Mutations in a minibinder against Protein enhancer of rudimentary

The target is Protein enhancer of rudimentary: MSHTILLVQPGARPETRTYCDYESVNECMEGVCKIYEEHLKRRNPNTPTITYDISQLFDFIDTLIDISCLVYQKSTNTYAPYNKDWIKEKIYVLLRQAAFSPNA

The starting binder is: QRPGEVALRVRGHTLYFPRGQVPEIFALYNYITDPDDGEAFARKLSRSTRRELIRIARRNLRRSRDPELRRILREFIRVLEEMQ

Backbone model:
Amino acid sequence: MSHTILLVQPGARPETRTYCDYESVNECMEGVCKIYEEHLKRRNPNTPTITYDISQLFDFIDTLIDISCLVYQKSTNTYAPYNKDWIKEKIYVLLRQAAFSPNA
Amino acid sequence: QRPGEVALRVRGHTLYFPRGQVPEIFALYNYITDPDDGEAFARKLSRSTRRELIRIARRNLRRSRDPELRRILREFIRVLEEMQ
């Protein structure tokens, strides 16, 4: 389990910069997906089901002024920074695993 | 590295924090990567959190031999103290 701090600036104003923390990288990536899902719910309040493909999620991530995370590395007892491209890759892996699960 | 501390790697620097100090970790990371954004975020923190951040920054200043990191930490401490 790697404690993960998500760093997000949604808009141009510096005061929009914020953080959330998670108990694992996977939970953090799920959190990023949920941020997008909440965005979709606000834009589509009368839609009972929210669906999207990964390219739509990645386009949304690209609209953010900044996104990165700090991941705890137990072997060195150190938080290390990872950028937007790394986050996109981890989300891709997460969503691919969910798609291949027969019980999901 | 002391017991009860974690490190943060940012822009080739290493900084040390007590465990569980997430607001302080983010605040210092944010300031080092973008001072204007870091200052804006630090202004939103509680007085007690800024006080703890000053303590952390001073501890790291005393430990560092890197002139660039020392300059950054001195400036951040000055900025934080003006907010108090």

All structures and binding effects described here are computed predictions, and none has been measured in an experiment.

1. Problem: Binder K44, in helix 2, hydrogen bonds to the backbone of target E15. What does K44->A do? Solution: Predicted affinity falls, and the starting binder remains the working design. The mutant cannot be placed reliably on the target. Alanine has neither lysine's reach nor its amino group, so helix 2 probably loses a tether.

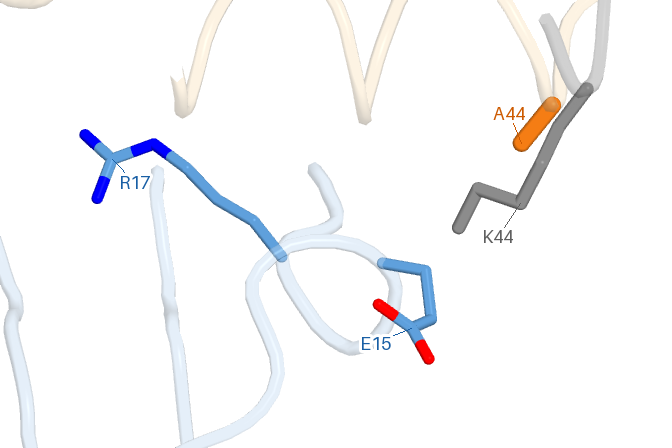
K44->A near target E15 and R17, with the old side chain gray, the new one orange and target residues blue. In every panel, a dashed line is a polar contact in that particular model; the text follows the consensus of the predictions, so the two can differ.

2. Problem: Binder D37, in helix 2, lies against target R17 and forms a salt bridge with it, while A57, in helix 3, has no steady target contact. How does D37->Y/A57->L fare? Solution: The pair is predicted to be damaging and is dropped. No dependable binding arrangement emerges. Tyrosine may be too bulky here, but its effect cannot be separated from the leucine's.

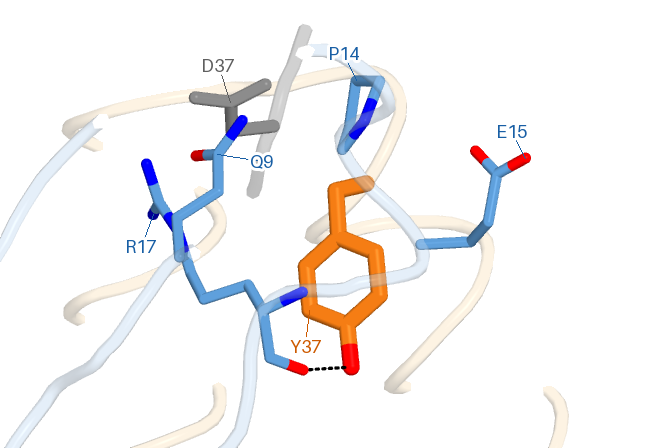
D37->Y with target Q9, P14, E15 and R17.

3. Problem: What happens when D37->A alone replaces the aspartate that pairs with target R17? Solution: Predicted affinity rises sharply, and this mutant becomes the working design. A37 touches target P14 and R17, while binder D36 gains contact with P14 and binder A40 with E15. A small side chain probably lets helix 2 settle against the target, a fit that seems to outweigh the salt bridge.

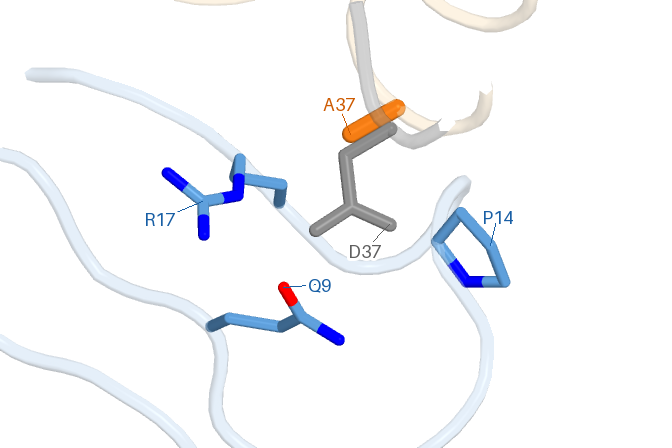
D37->A with target Q9, P14 and R17.

4. Problem: Binder N30, in helix 1, rests against target R17 and hydrogen bonds to it. What follows from N30->F? Solution: The modelled interaction gets much weaker, so N30 stays. The mutant's position is uncertain, but a phenyl ring cannot replace the amide's hydrogen bond and may crowd the arginine.

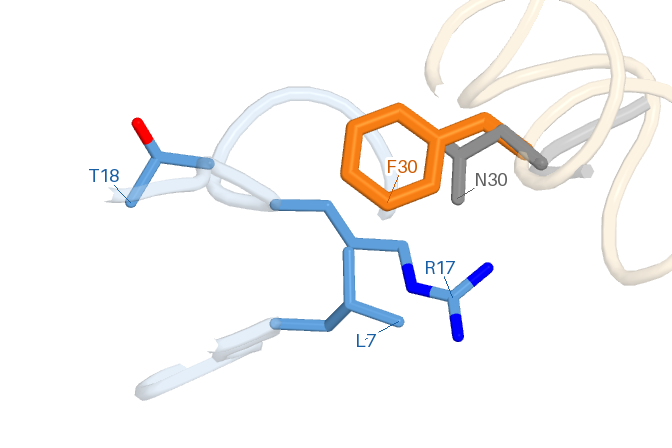
N30->F beside target L7, R17 and T18.

5. Problem: Binder A37 touches target P14 and R17. What is the effect of A37->Y? Solution: The predicted effect is strongly negative, and alanine is retained. Tyrosine touches the same two residues, but binder D36 and A40 lose their contacts with target P14 and E15. The ring probably props helix 2 away from the surface.

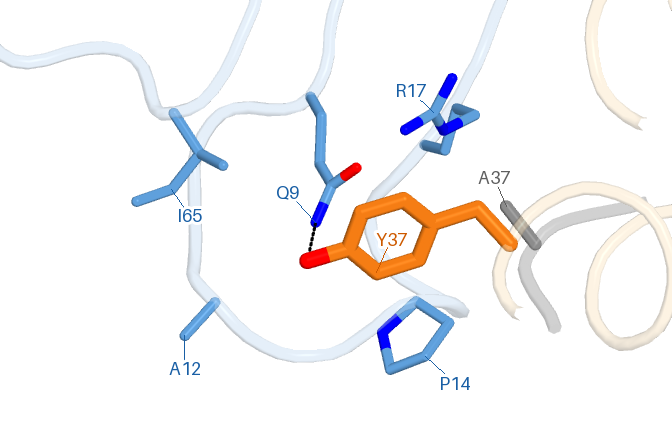
A37->Y among target Q9, A12, P14, R17 and I65.

6. Problem: Binder L8, in strand 1, contacts target L70, and binder N30 hydrogen bonds to target R17. What does L8->N/N30->Y bring? Solution: The modelled interface deteriorates greatly, and neither mutation is kept. There is no trustworthy structure of this complex. Asparagine may suit the hydrophobic contact poorly, and tyrosine may crowd R17, but the share of each is unknown.

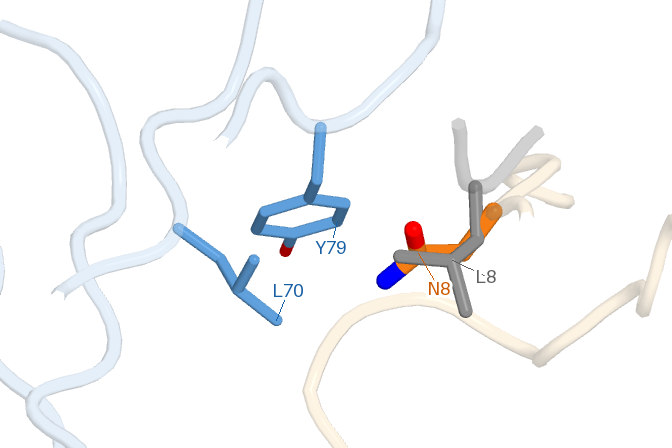
L8->N with target L70 and Y79.

7. Problem: Binder A7, in strand 1, forms backbone hydrogen bonds with target N77 and Y79 and lies against T78. How does A7->H turn out? Solution: Predicted affinity falls steeply, so A7 remains. The binder sits differently on the target, and H7 makes no lasting contact. Although the strands pair through their backbones, a larger side chain may keep them from lining up.

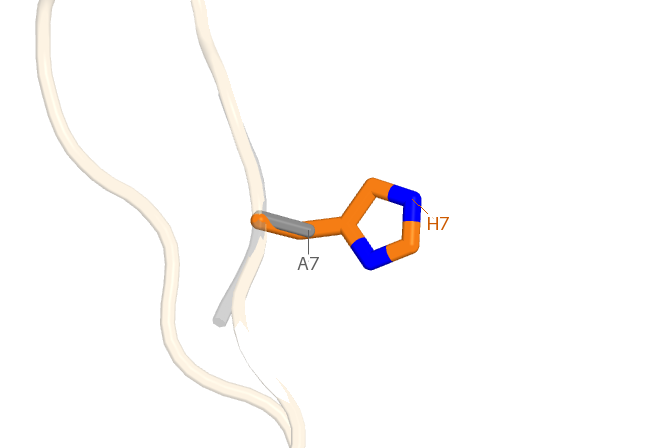
A7->H, with the old binder laid onto the new pose and no target residue close enough to draw.

8. Problem: Binder E5, in strand 1, hydrogen bonds through its backbone to target N77, while binder F26, in helix 1, contacts target L7, R17, T18 and Y19. What comes of E5->N/F26->K? Solution: The combination is predicted to be highly damaging and is set aside. No clear binding mode is found. Placing lysine's charge against a partly hydrophobic surface could be costly, though the strand mutation may also contribute.

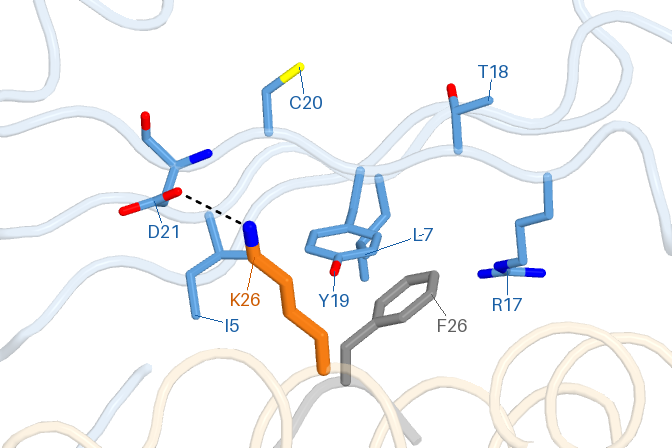
F26->K with target residues including L7, R17, T18 and Y19.

9. Problem: Binder Q1, in the opening loop, touches and hydrogen bonds to target N77, and binder A37 meets target P14 and R17. What does Q1->H/A37->D do? Solution: The modelled interaction gets far weaker, leaving the working design unchanged. H1 touches N77 without the hydrogen bond. D37 contacts P14 and R17 but forms no salt bridge, and binder D36 loses P14. Mutant 3 suggests that aspartate explains at least part of the loss.

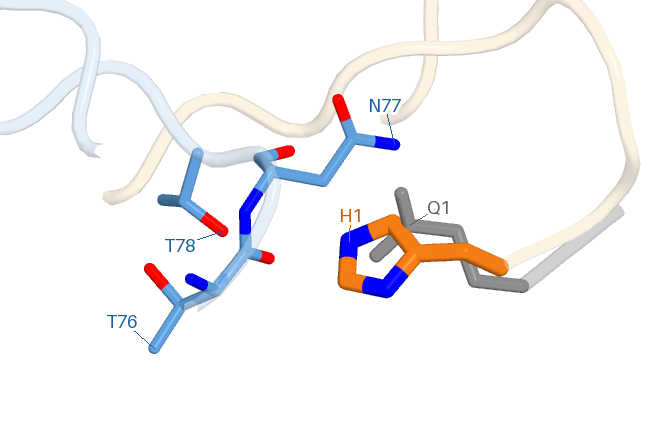
Q1->H beside target T76, N77 and T78.

10. Problem: Binder R19, in a loop, hydrogen bonds to target Y72 and N77, and binder F26 lies across target L7, R17, T18 and Y19. How does R19->K/F26->A fare? Solution: The modelled interface improves greatly, and both mutations enter the working design. K19 has no steady target contact, and A26 touches only Y19. Binder V22, P23 and I25 gain contacts with target D21, Y19 and I5, respectively, while binder D36 loses target P14. Removing the ring may let helix 1 seat more closely, although neither mutation is tested alone.

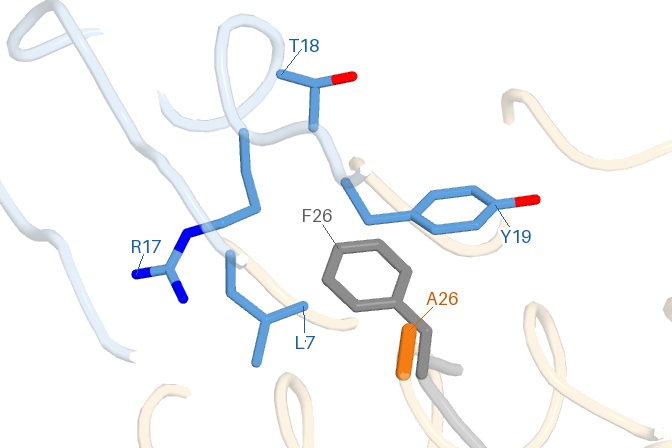
F26->A with target L7, R17, T18 and Y19.

11. Problem: Binder Y29, in helix 1, nestles against target L7, L70 and P81, and binder A37 now touches just target R17. What is the result of Y29->R/A37->S? Solution: Predicted affinity falls a long way, and both mutations are discarded. Where the mutant would sit is unclear. Arginine seems a poor match for three nonpolar partners, but serine may carry a cost too.

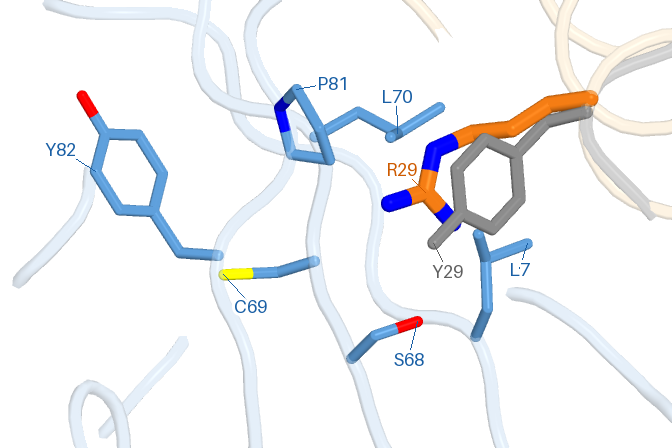
Y29->R, laid onto the earlier design's pose, near target L7, S68, L70 and P81.

12. Problem: Binder R9, in strand 1, leans on target T78 and pairs backbone to backbone with Y79. What does the charge reversal R9->E do? Solution: It is predicted to be tolerated, with little change either way, and the working design keeps R9. E9 makes the same contacts, although binder P23 loses target Y19. This position probably contributes more through its backbone than through its charge.

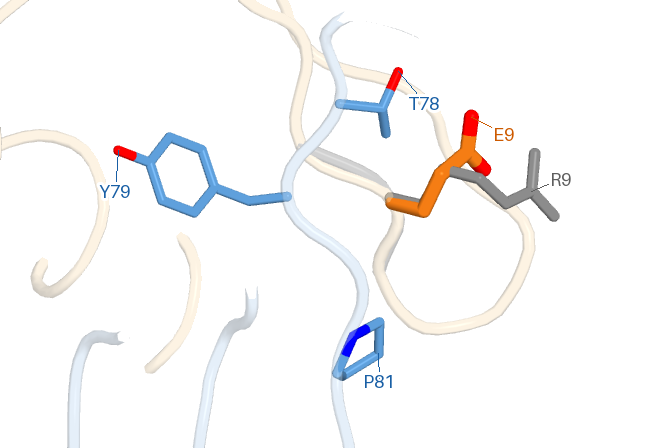
R9->E with target T78, Y79 and P81.

13. Problem: Binder L8 now contacts both L70 and Y79 of the target. What follows from L8->F? Solution: The predicted effect is strongly negative, so leucine stays. F8 only grazes those two residues, and binder Q1 loses its hydrogen bond to target N77. Being hydrophobic is apparently not enough, as the flat ring seems to fit less well than branched leucine.

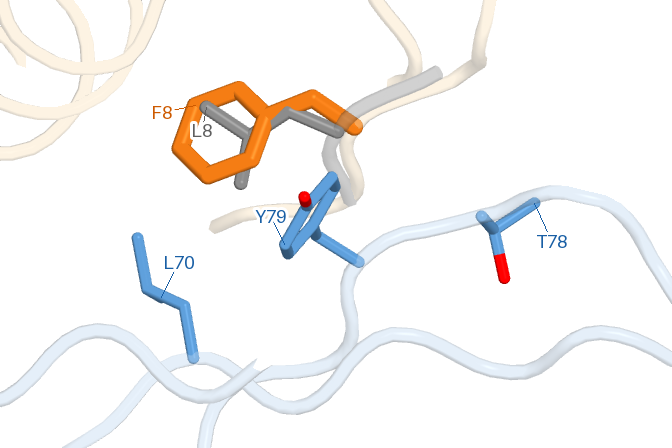
L8->F beside target L70, T78 and Y79.

14. Problem: Binder A7 pairs with target N77 and Y79 and touches T78, while binder L8 rests on target L70 and Y79. How does A7->G/L8->H turn out? Solution: The modelled interaction gets much weaker, and the pair is not carried forward. The complex cannot be modelled with confidence. Glycine may loosen the strand and histidine may fit the hydrophobic patch poorly, so either or both could be responsible.

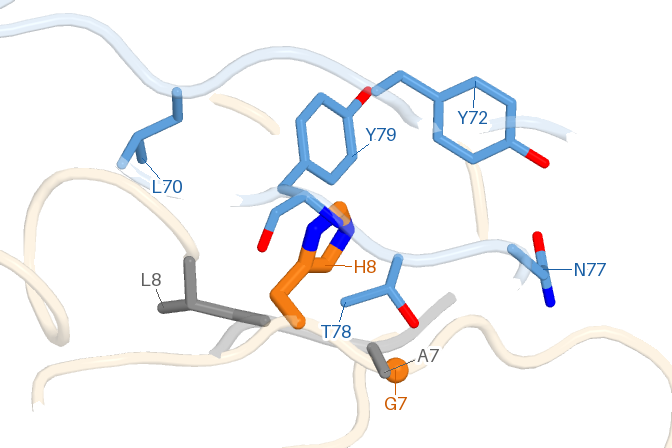
A7->G/L8->H, laid onto the earlier design's pose, with target L70, Y72, N77, T78 and Y79.

15. Problem: Binder Y29 covers target L7, L70 and P81. What does Y29->R do by itself? Solution: It is predicted to be severely damaging, and tyrosine is retained. R29 still touches L7 and L70 and hydrogen bonds to target S68, but it loses P81 and brings its positive charge close to target R17. Binder L8 also loses target Y79, and binder I25 loses target I5. Repulsion and poorer packing probably outweigh the new bond, and could be enough to explain mutant 11.

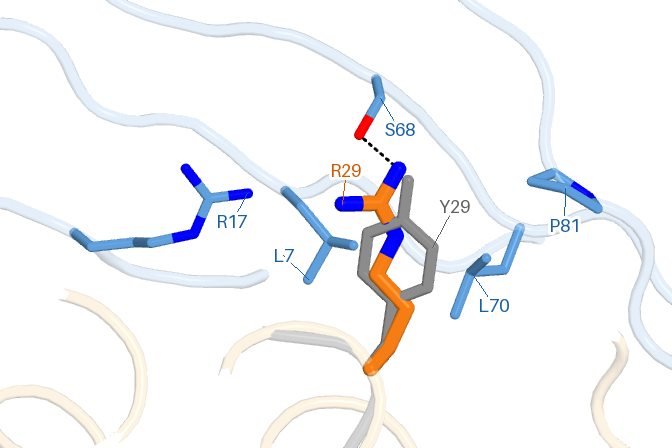
Y29->R among target L7, R17, S68, L70 and P81.

16. Problem: In helix 1, binder V22 touches target I5, Y19 and D21, and binder P23 touches target Y19. What comes of V22->A/P23->K? Solution: Predicted affinity is about the same, and the working design stays as it is. A22 keeps I5 and D21 but loses Y19, which K23 still contacts. This end of the helix seems to accept some variety in side chains.

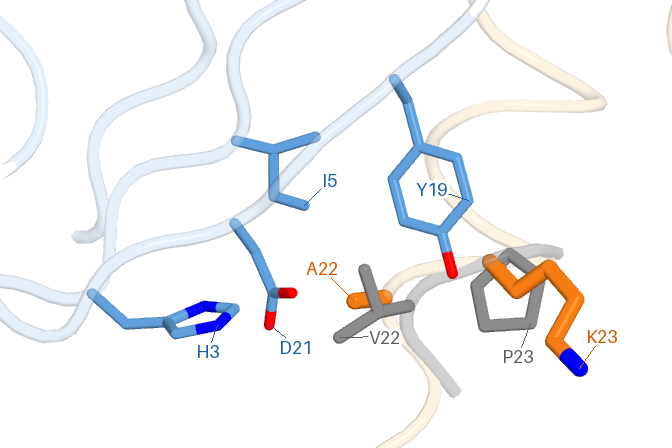
V22->A/P23->K with target H3, I5, Y19 and D21.

The best design overall carries R19->K/F26->A/D37->A, with a confidently modelled interface and far higher predicted affinity than the start: QRPGEVALRVRGHTLYFPKGQVPEIAALYNYITDPDAGEAFARKLSRSTRRELIRIARRNLRRSRDPELRRILREFIRVLEEMQ

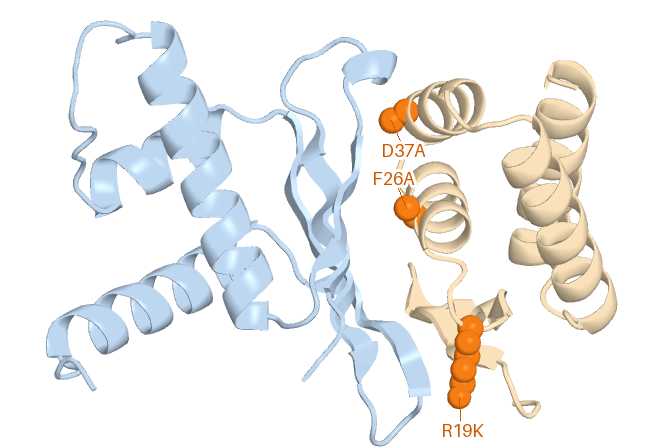
The whole final complex, with the target pale blue, the binder pale orange and side chains that differ from the start as orange spheres.

The predictions favor a binder strand that pairs with target N77 and Y79, with a small alanine at binder position 7 and leucine at 8 against target L70 and Y79. In helix 1, they favor aromatic Y29 over target L7, L70 and P81, and the compact, polar N30 bonded to target R17. That arginine also forms a salt bridge with binder D34 and contacts binder F41, though neither position is varied. Binder K44 supplies a long hydrogen bond donor that reaches the target backbone at E15 and R17.

Where the helices approach the target, the predictions favor alanine at binder position 37 and, alongside K19, at 26. They leave some freedom at positions 9, 22 and 23. They weigh against rings at 7, 8, 30 and 37, aspartate at 37, arginine at 29, and trimming K44 to alanine.